# Minibinder mutations against archaeal Spt4

An arginine stood out on the strands of this site, a lone charge among otherwise hydrophobic side chains. It belonged to the archaeal transcription elongation factor Spt4, the target of a 94-residue minibinder. All structures and binding outcomes described here were computed, and none was measured.

Target sequence: MRRPLAPFKACRNCRRLVPTDSEKCPYCGSTDLSRDWTGMVLIISKDSEVAKKLNIEEEGRYALKIH

Starting binder: QELTILFDGLDPKEFEEDPRIEFEDKSDGWVSVPIRVRLEDPEEVNAITAERIARRFIDRFRSDGYDVGAAIHFTEEDEDGDSLHFAFFPRRRQ

Predicted starting complex, target first:
């Protein structure tokens, strides 16, 4: 069983990983934040093939799977 | 098969030279490099440590002539404890 990588919560709307003490996602404004997520996609360059394949347009930390 | 690294302090020189680390320079494709790191201290199996280790691998890829624009990492529980799993997507720069 894979477990979430603390200390982040995952936004269900935009998939961004945000600090656990966040009340809303600072990227999209959603309050739908999950503590139950698995895997981090770290986008260093928005022009990378991974970013393109996953339709990620900005650098940052994203959850791979949200439960 | 995955490349497995036993981590007692991360040392890139301890990477096994393996044909499976061969990066394909294909115009339309991309190749992932899977790496598993077992840590002696289970309290170090967390997102902060994982990102620190990933950035050290990225630095190593860059010194070897590769550009790394993304990485994926997660933990996985197995019978011997937790491990950090990585997939890197290096692309040769020339």
């Amino acid at each position: 069983m894979r477990r979430p990588l603390a200390p982040f919560k995952a936004c269900r709307n935009c998939r961004r990983l945000v600090p656990t003490d966040s009340e809303k996602c600072p990227y999209c404004g959603s309050t739908d934040l999950s503590r139950d997520w698995t895997g981090m996609v770290l986008i260093i360059s928005k022009d990378s093939e991974v970013a393109k394949k996953l339709n990620i347009e900005e650098e940052g930390r994203y959850a791979l799977k949200i439960h | 098969q995955e490349l497995t690294i036993l981590f007692d302090g991360l040392d890139p020189k301890e990477f096994e030279e393996d044909p499976r680390i061969e990066f394909e320079d294909k115009s339309d494709g991309w190749v992932s490099v899977p790496i598993r790191v077992r840590l002696e201290d289970p309290e170090e199996v967390n997102a902060i440590t994982a990102e620190r280790i990933a950035r050290r691998f990225i630095d190593r890829f860059r010194s070897d002539g590769y550009d790394v624009g993304a990485a994926i990492h997660f933990t996985e529980e197995d019978e011997d404890g937790d491990s950090l799993h990585f997939a890197f997507f290096p692309r040769r720069r020339q």

That arginine, Spt4 R61, formed a salt bridge with binder E51. The binder's third strand paired with the target, G69, A71 and H73 making backbone hydrogen bonds along Spt4 M40 to S45. Binder W30, A70 and F89 gathered around helical V50 of Spt4, while A47 and I48 of the binder's second helix met Spt4 F8 and P7.

Every mutation was in the binder. Each mutant was built on and compared with the template, the best design up to that point.

## A47→F/I72→V

The A47→F/I72→V mutant was predicted to bind less strongly than the template, which was kept. Helical A47 had rested against Spt4 F8, and strand residue I72 against Spt4 V41. The mutant could not be placed reliably, so its contacts were unknown. The phenyl ring may have been too bulky, or the valine too short.

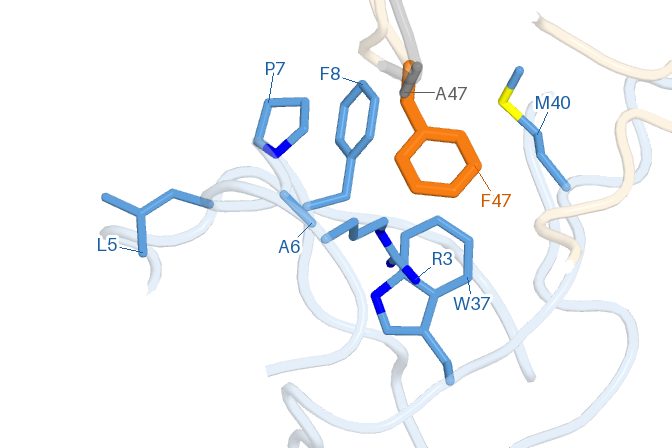
A47→F near Spt4 P7, F8, W37 and M40, with the old side chain in gray, the new one in orange and target residues in blue. The close-ups each come from a single predicted structure, whose polar contacts are dashed; the text counts only contacts that most of the models share.

## E2→D

E2→D left the binder's modelled hold on the target about as it was, and was not adopted. Position 2, in the first helix, had no lasting contact with Spt4 as either acid, so shortening it probably mattered little.

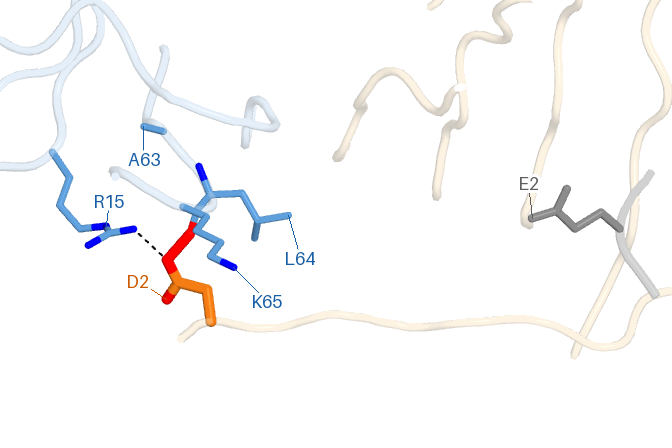
E2→D, with the old binder laid onto the new pose, and Spt4 R15, A63, L64 and K65.

## F74→I/E76→L

The F74→I/E76→L mutant was expected to bind about as well as the template, and was set aside. On the third strand, F74 had only grazed Spt4 G39 and E76 had no steady partner. Neither replacement engaged the target, although binder R55 came to rest on Spt4 L42.

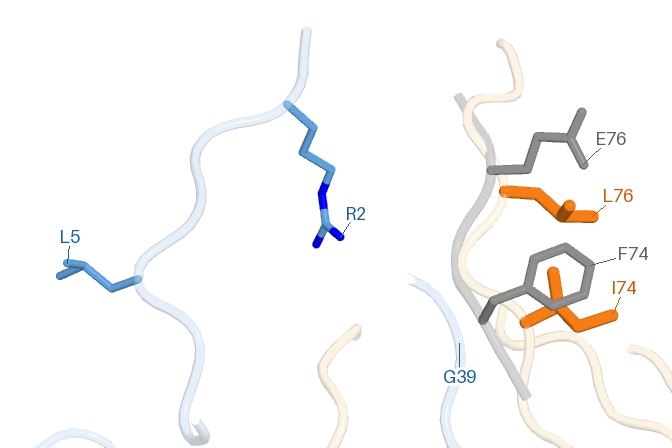
F74→I/E76→L with Spt4 R2, L5 and G39.

## T75→A/D82→Y

The computed binding call for T75→A/D82→Y was a gain, and this mutant became the template. T75, on the third strand, had just brushed Spt4 R3, whereas A75 made a backbone hydrogen bond to it and nestled against Spt4 L5. On the fourth strand, D82 had been out of contact, but Y82 lay against R3. Binder E76 also reached Spt4 M1.

The smaller alanine may have let the target's N-terminal segment approach, while the tyrosine offered the arginine a flat surface. Their contributions could not be separated here.

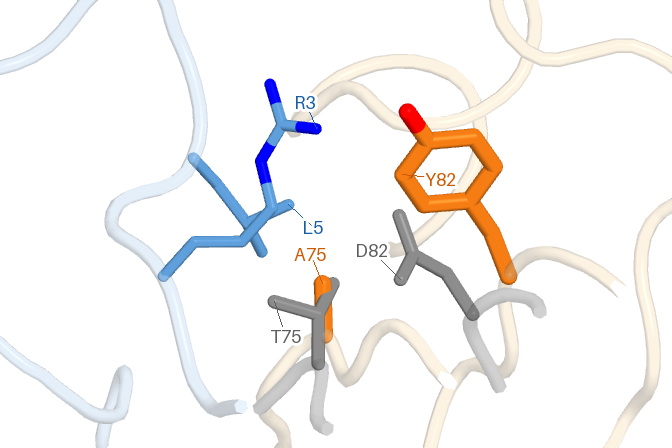
T75→A/D82→Y with Spt4 R3 and L5.

## Y82→H

The Y82→H mutant appeared, in the prediction, to bind less strongly than the template, so tyrosine stayed. Histidine failed to keep the contact with Spt4 R3. The A75 hydrogen bond to R3 and the E76 contact with Spt4 M1 went too, although binder I48 touched Spt4 P7. The larger ring had presumably helped steady the target's N-terminus.

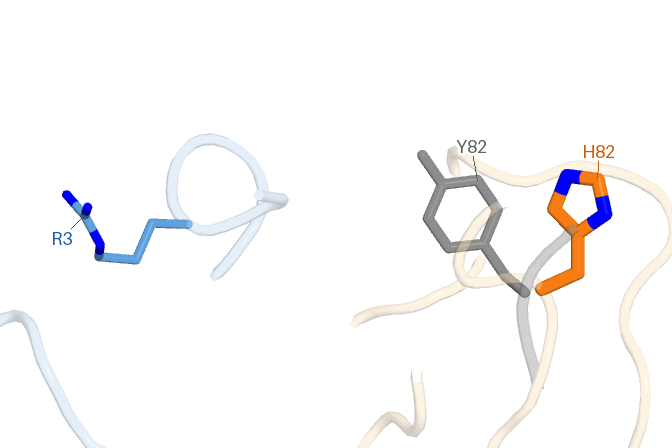
Y82→H beside Spt4 R3.

## E76→K

E76→K made the predicted hold on the target far looser, and was discarded. The glutamate had lain against Spt4 M1, while the lysine found no stable partner. Spt4 began with a methionine and two arginines, so a positive charge here was plausibly repelled. Uncharged leucine had been tolerated alongside F74→I, albeit on an earlier template.

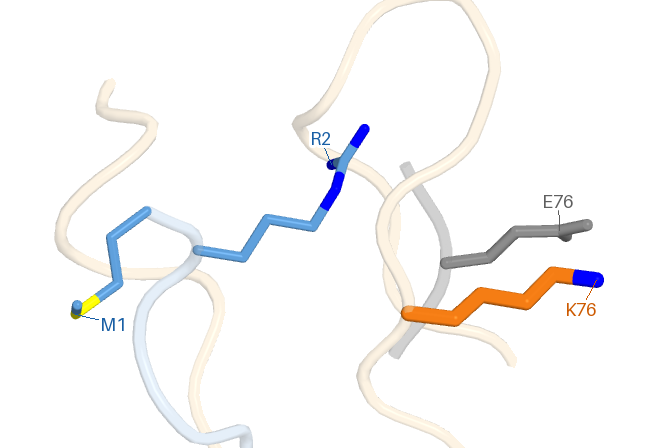
E76→K with Spt4 M1 and R2.

## E2→A/A70→L

The E2→A/A70→L mutant was expected to bind far less avidly than the template, and was dropped. E2 had been away from the interface, whereas A70 sat on the pairing strand against Spt4 V50. No trustworthy arrangement of the complex emerged. Crowding by leucine was the likelier cause, though this pair alone could not establish it.

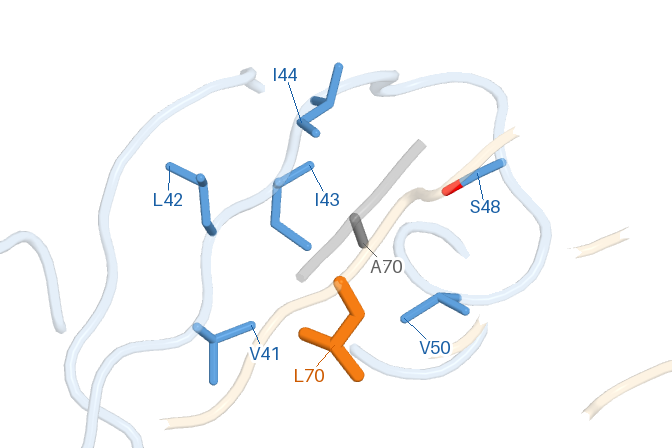
A70→L among Spt4 V41 to I44, S48 and V50.

## A50→V

The computed call for A50→V was a loss of binding, and the template stood. In the binder's second helix, alanine had only skimmed Spt4 L5, and valine made fuller contact. That did not explain the loss, but a β-branched side chain generally suits a helix less well than alanine.

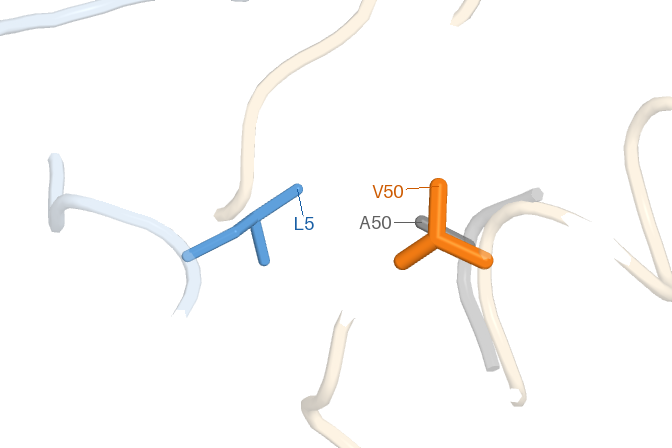
A50→V beside Spt4 L5.

## F89→L

The F89→L mutant was predicted to bind far less strongly than the template, and phenylalanine was retained. Both side chains reached Spt4 V50 from the fourth strand, so the partner was unchanged. The broad ring may have filled the space around the valine better, or supported the binder's own fold.

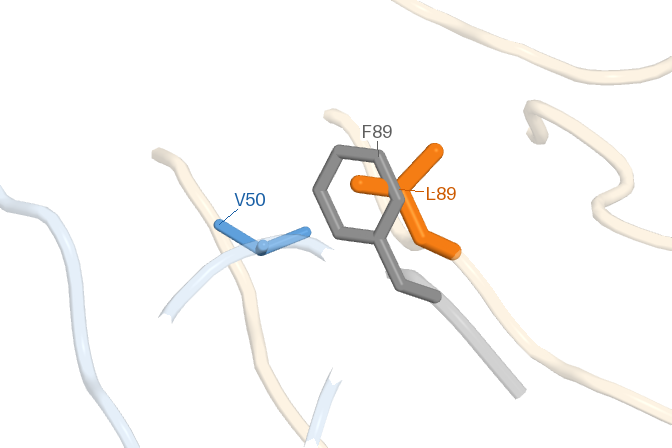
F89→L against Spt4 V50.

## G69→T

G69→T tightened the modelled hold on the target and was carried into the template. Threonine kept the glycine's backbone hydrogen bonds to Spt4 I44 and S45, and added side-chain contact with S45 and S48. The binder shifted, bringing its V68 against Spt4 I44 and its R91 into a salt bridge with Spt4 D47, while the A75 hydrogen bond to Spt4 R3 lapsed.

Threonine favors strand geometry and is small and polar enough to sit among serines, both of which may have helped.

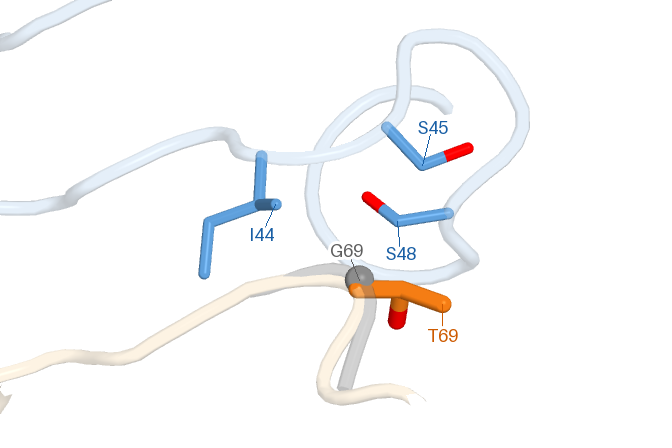
G69→T with Spt4 I44, S45 and S48.

## F15→Y/H73→I

The F15→Y/H73→I mutant was expected to bind more avidly than the template, and replaced it. Loop position 15 stayed clear of Spt4 before and after. I73 preserved the histidine's backbone hydrogen bond and side-chain contact with Spt4 M40, and also reached L42. Binder A47 now met M40, E51 met L42, and A75 regained its hydrogen bond to Spt4 R3.

A nonpolar, strand-favoring residue seemed a natural match for methionine and leucine, but neither mutation was tried alone.

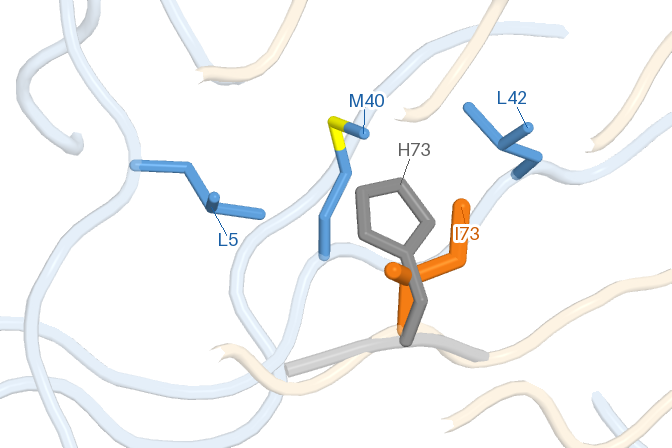
H73→I with Spt4 L5, M40 and L42.

## D78→Y

The computed binding call for D78→Y was no change, and the template was kept. Neither aspartate nor tyrosine engaged Spt4 from this loop. Binder F74 picked up a contact with Spt4 T38, without evident benefit.

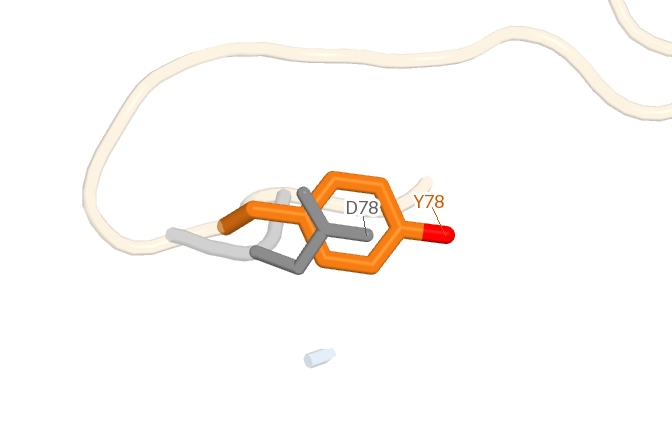
D78→Y, with no target residue near enough to be drawn.

## V45→A

The V45→A mutant seemed, by computation, to bind about as strongly as the template, and was not taken forward. Valine had leaned on Spt4 R3 from a binder loop, while alanine only grazed Spt4 L5. The valine's contact was apparently dispensable.

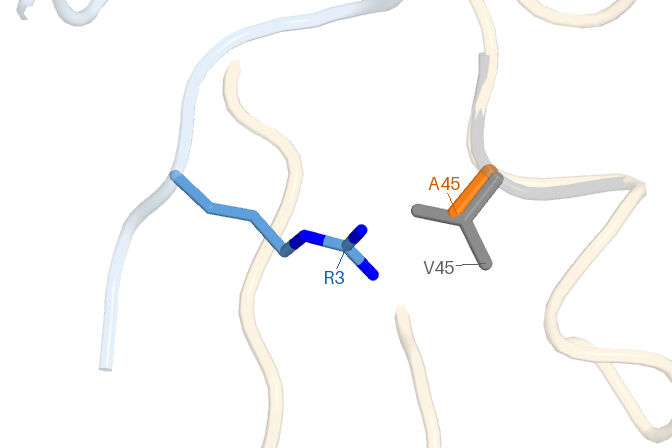
V45→A near Spt4 R3.

## A54→E/R91→Q

A54→E/R91→Q loosened the predicted hold on the target, so both were left out. Helical A54 had lightly touched Spt4 L42, and E54 formed a salt bridge with Spt4 R61. On the fourth strand, Q91 gave up the arginine's salt bridge to Spt4 D47. Binder A47, E51 and I58 also lost contact with Spt4 M40, L42 and I44, respectively.

The new charge pair may have pulled the helix off this hydrophobic strip, or the lost pair may have mattered more.

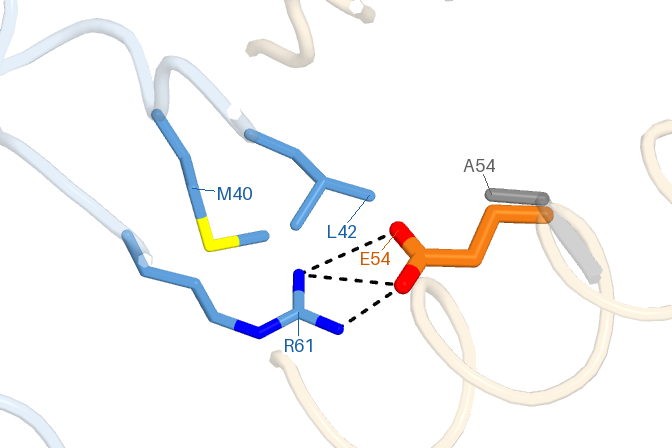
A54→E with Spt4 M40, L42 and R61.

## A47→V

The A47→V mutant was expected to bind about as well as the template, which remained in place. Valine kept the alanine's backbone hydrogen bond to Spt4 A6 and its contacts with F8 and M40, and added L5 and W37. Binder W30, I48 and A75 also gained contacts, with Spt4 E49, F8 and R3 respectively. The pocket evidently had room for valine, but the contacts did not reveal why it brought no benefit.

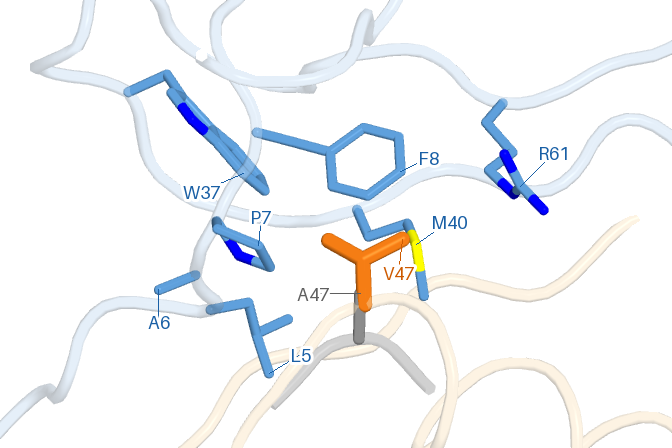
A47→V among Spt4 L5, A6, F8, W37 and M40.

## A47→V/A70→E

The computed call for A47→V/A70→E was a loss of binding, and the mutant was rejected. V47 sat much as it had alone, also reaching Spt4 R61. E70 kept the alanine's contact with Spt4 V50 and lay against S48, hydrogen-bonding to it. However, binder V68, I72 and F89 came away from Spt4 I44, V41 and V50, respectively.

Since A47→V alone had been neutral, the glutamate was the probable cause, its long, charged side chain perhaps wedging the surfaces apart.

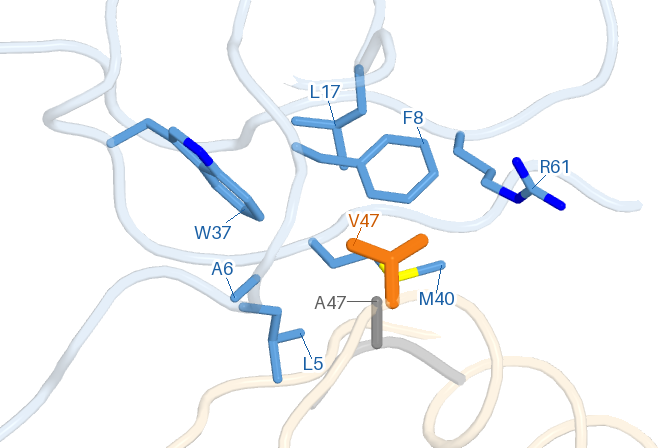
A47→V in the double mutant, with Spt4 L5, F8, W37, M40 and R61.

## E77→D/S83→A

The E77→D/S83→A mutant was predicted to bind about as strongly as the template, and was not retained. On the third strand, aspartate reproduced the glutamate's backbone hydrogen bond to Spt4 M1 and salt bridge with R3, suggesting that either acid could serve. Position 83, on the fourth strand, stayed off the target.

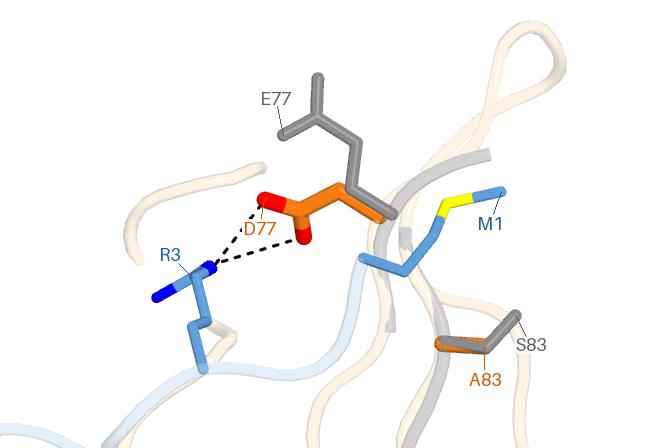
E77→D/S83→A with Spt4 M1 and R3.

## A70→L

A70→L left the modelled hold on the target far looser, and alanine stayed. Leucine touched Spt4 I43 as well as V50, but binder V68 lost Spt4 I44 and E51 lost its close packing with Spt4 R61. Binder R91 switched its salt bridge from Spt4 D47 to E49. Together with the earlier leucine and glutamate mutants, this suggested that extra bulk at position 70 displaced the binder.

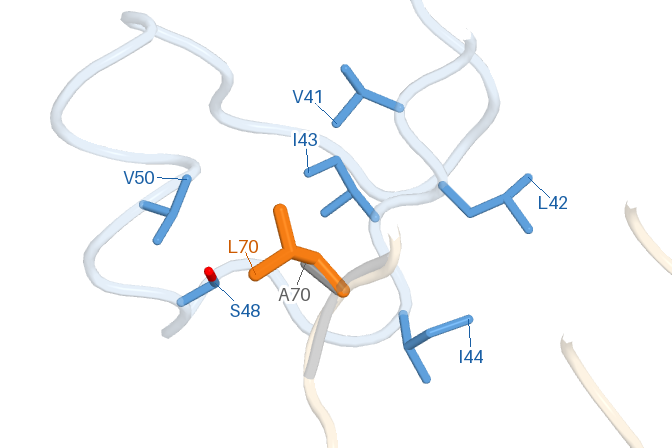
A70→L with Spt4 I43, I44, S48 and V50.

## The resulting design

The best design carried F15→Y/G69→T/H73→I/T75→A/D82→Y. It was predicted to bind far better than the starting binder, with a confidently modelled interface.

Final binder: QELTILFDGLDPKEYEEDPRIEFEDKSDGWVSVPIRVRLEDPEEVNAITAERIARRFIDRFRSDGYDVTAAIIFAEEDEDGYSLHFAFFPRRRQ

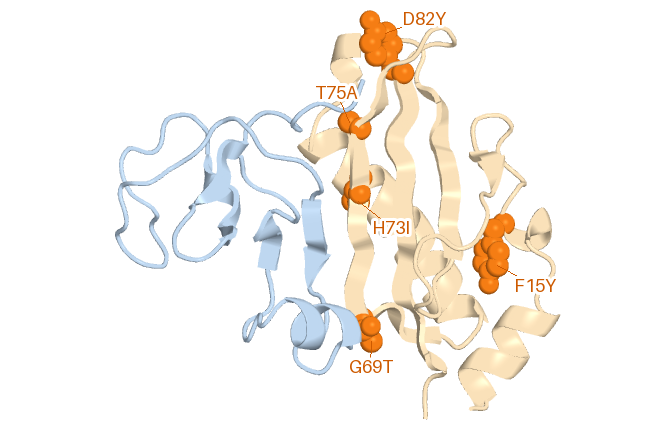
The whole final complex, with Spt4 in pale blue, the binder in pale orange and the mutated side chains as orange spheres.

## What the predictions favored against Spt4

The predictions favored an extended binder strand, hydrogen-bonded through positions 69, 71 and 73 to Spt4 M40 to S45, and through 75 and 77 to R3 and M1. Threonine suited position 69, beside the target's serines. Isoleucine at 73 and alanine at 75 each arrived in a favorable pair of mutations, and faced hydrophobic residues. Binder V68, I72 and I58 covered Spt4 I44 and V41.

Around Spt4 V50, the preference was for a small A70 and an aromatic F89, with W30 alongside. Alanine or valine fitted binder position 47, against Spt4 F8. The target's basic N-terminus took either acid at binder 77, and tyrosine was preferred to histidine at 82, although its R3 contact was not evident in the final model. Salt bridges joined binder E51 to Spt4 R61 and binder R91 to Spt4 D47.

The changes to avoid in the binder were bulk at 70, leucine at 89, lysine at 76 and valine at 50, along with the pairs A47→F/I72→V and A54→E/R91→Q. New contacts did not reliably improve predicted binding, particularly when they came at the expense of packing along the target's hydrophobic strand.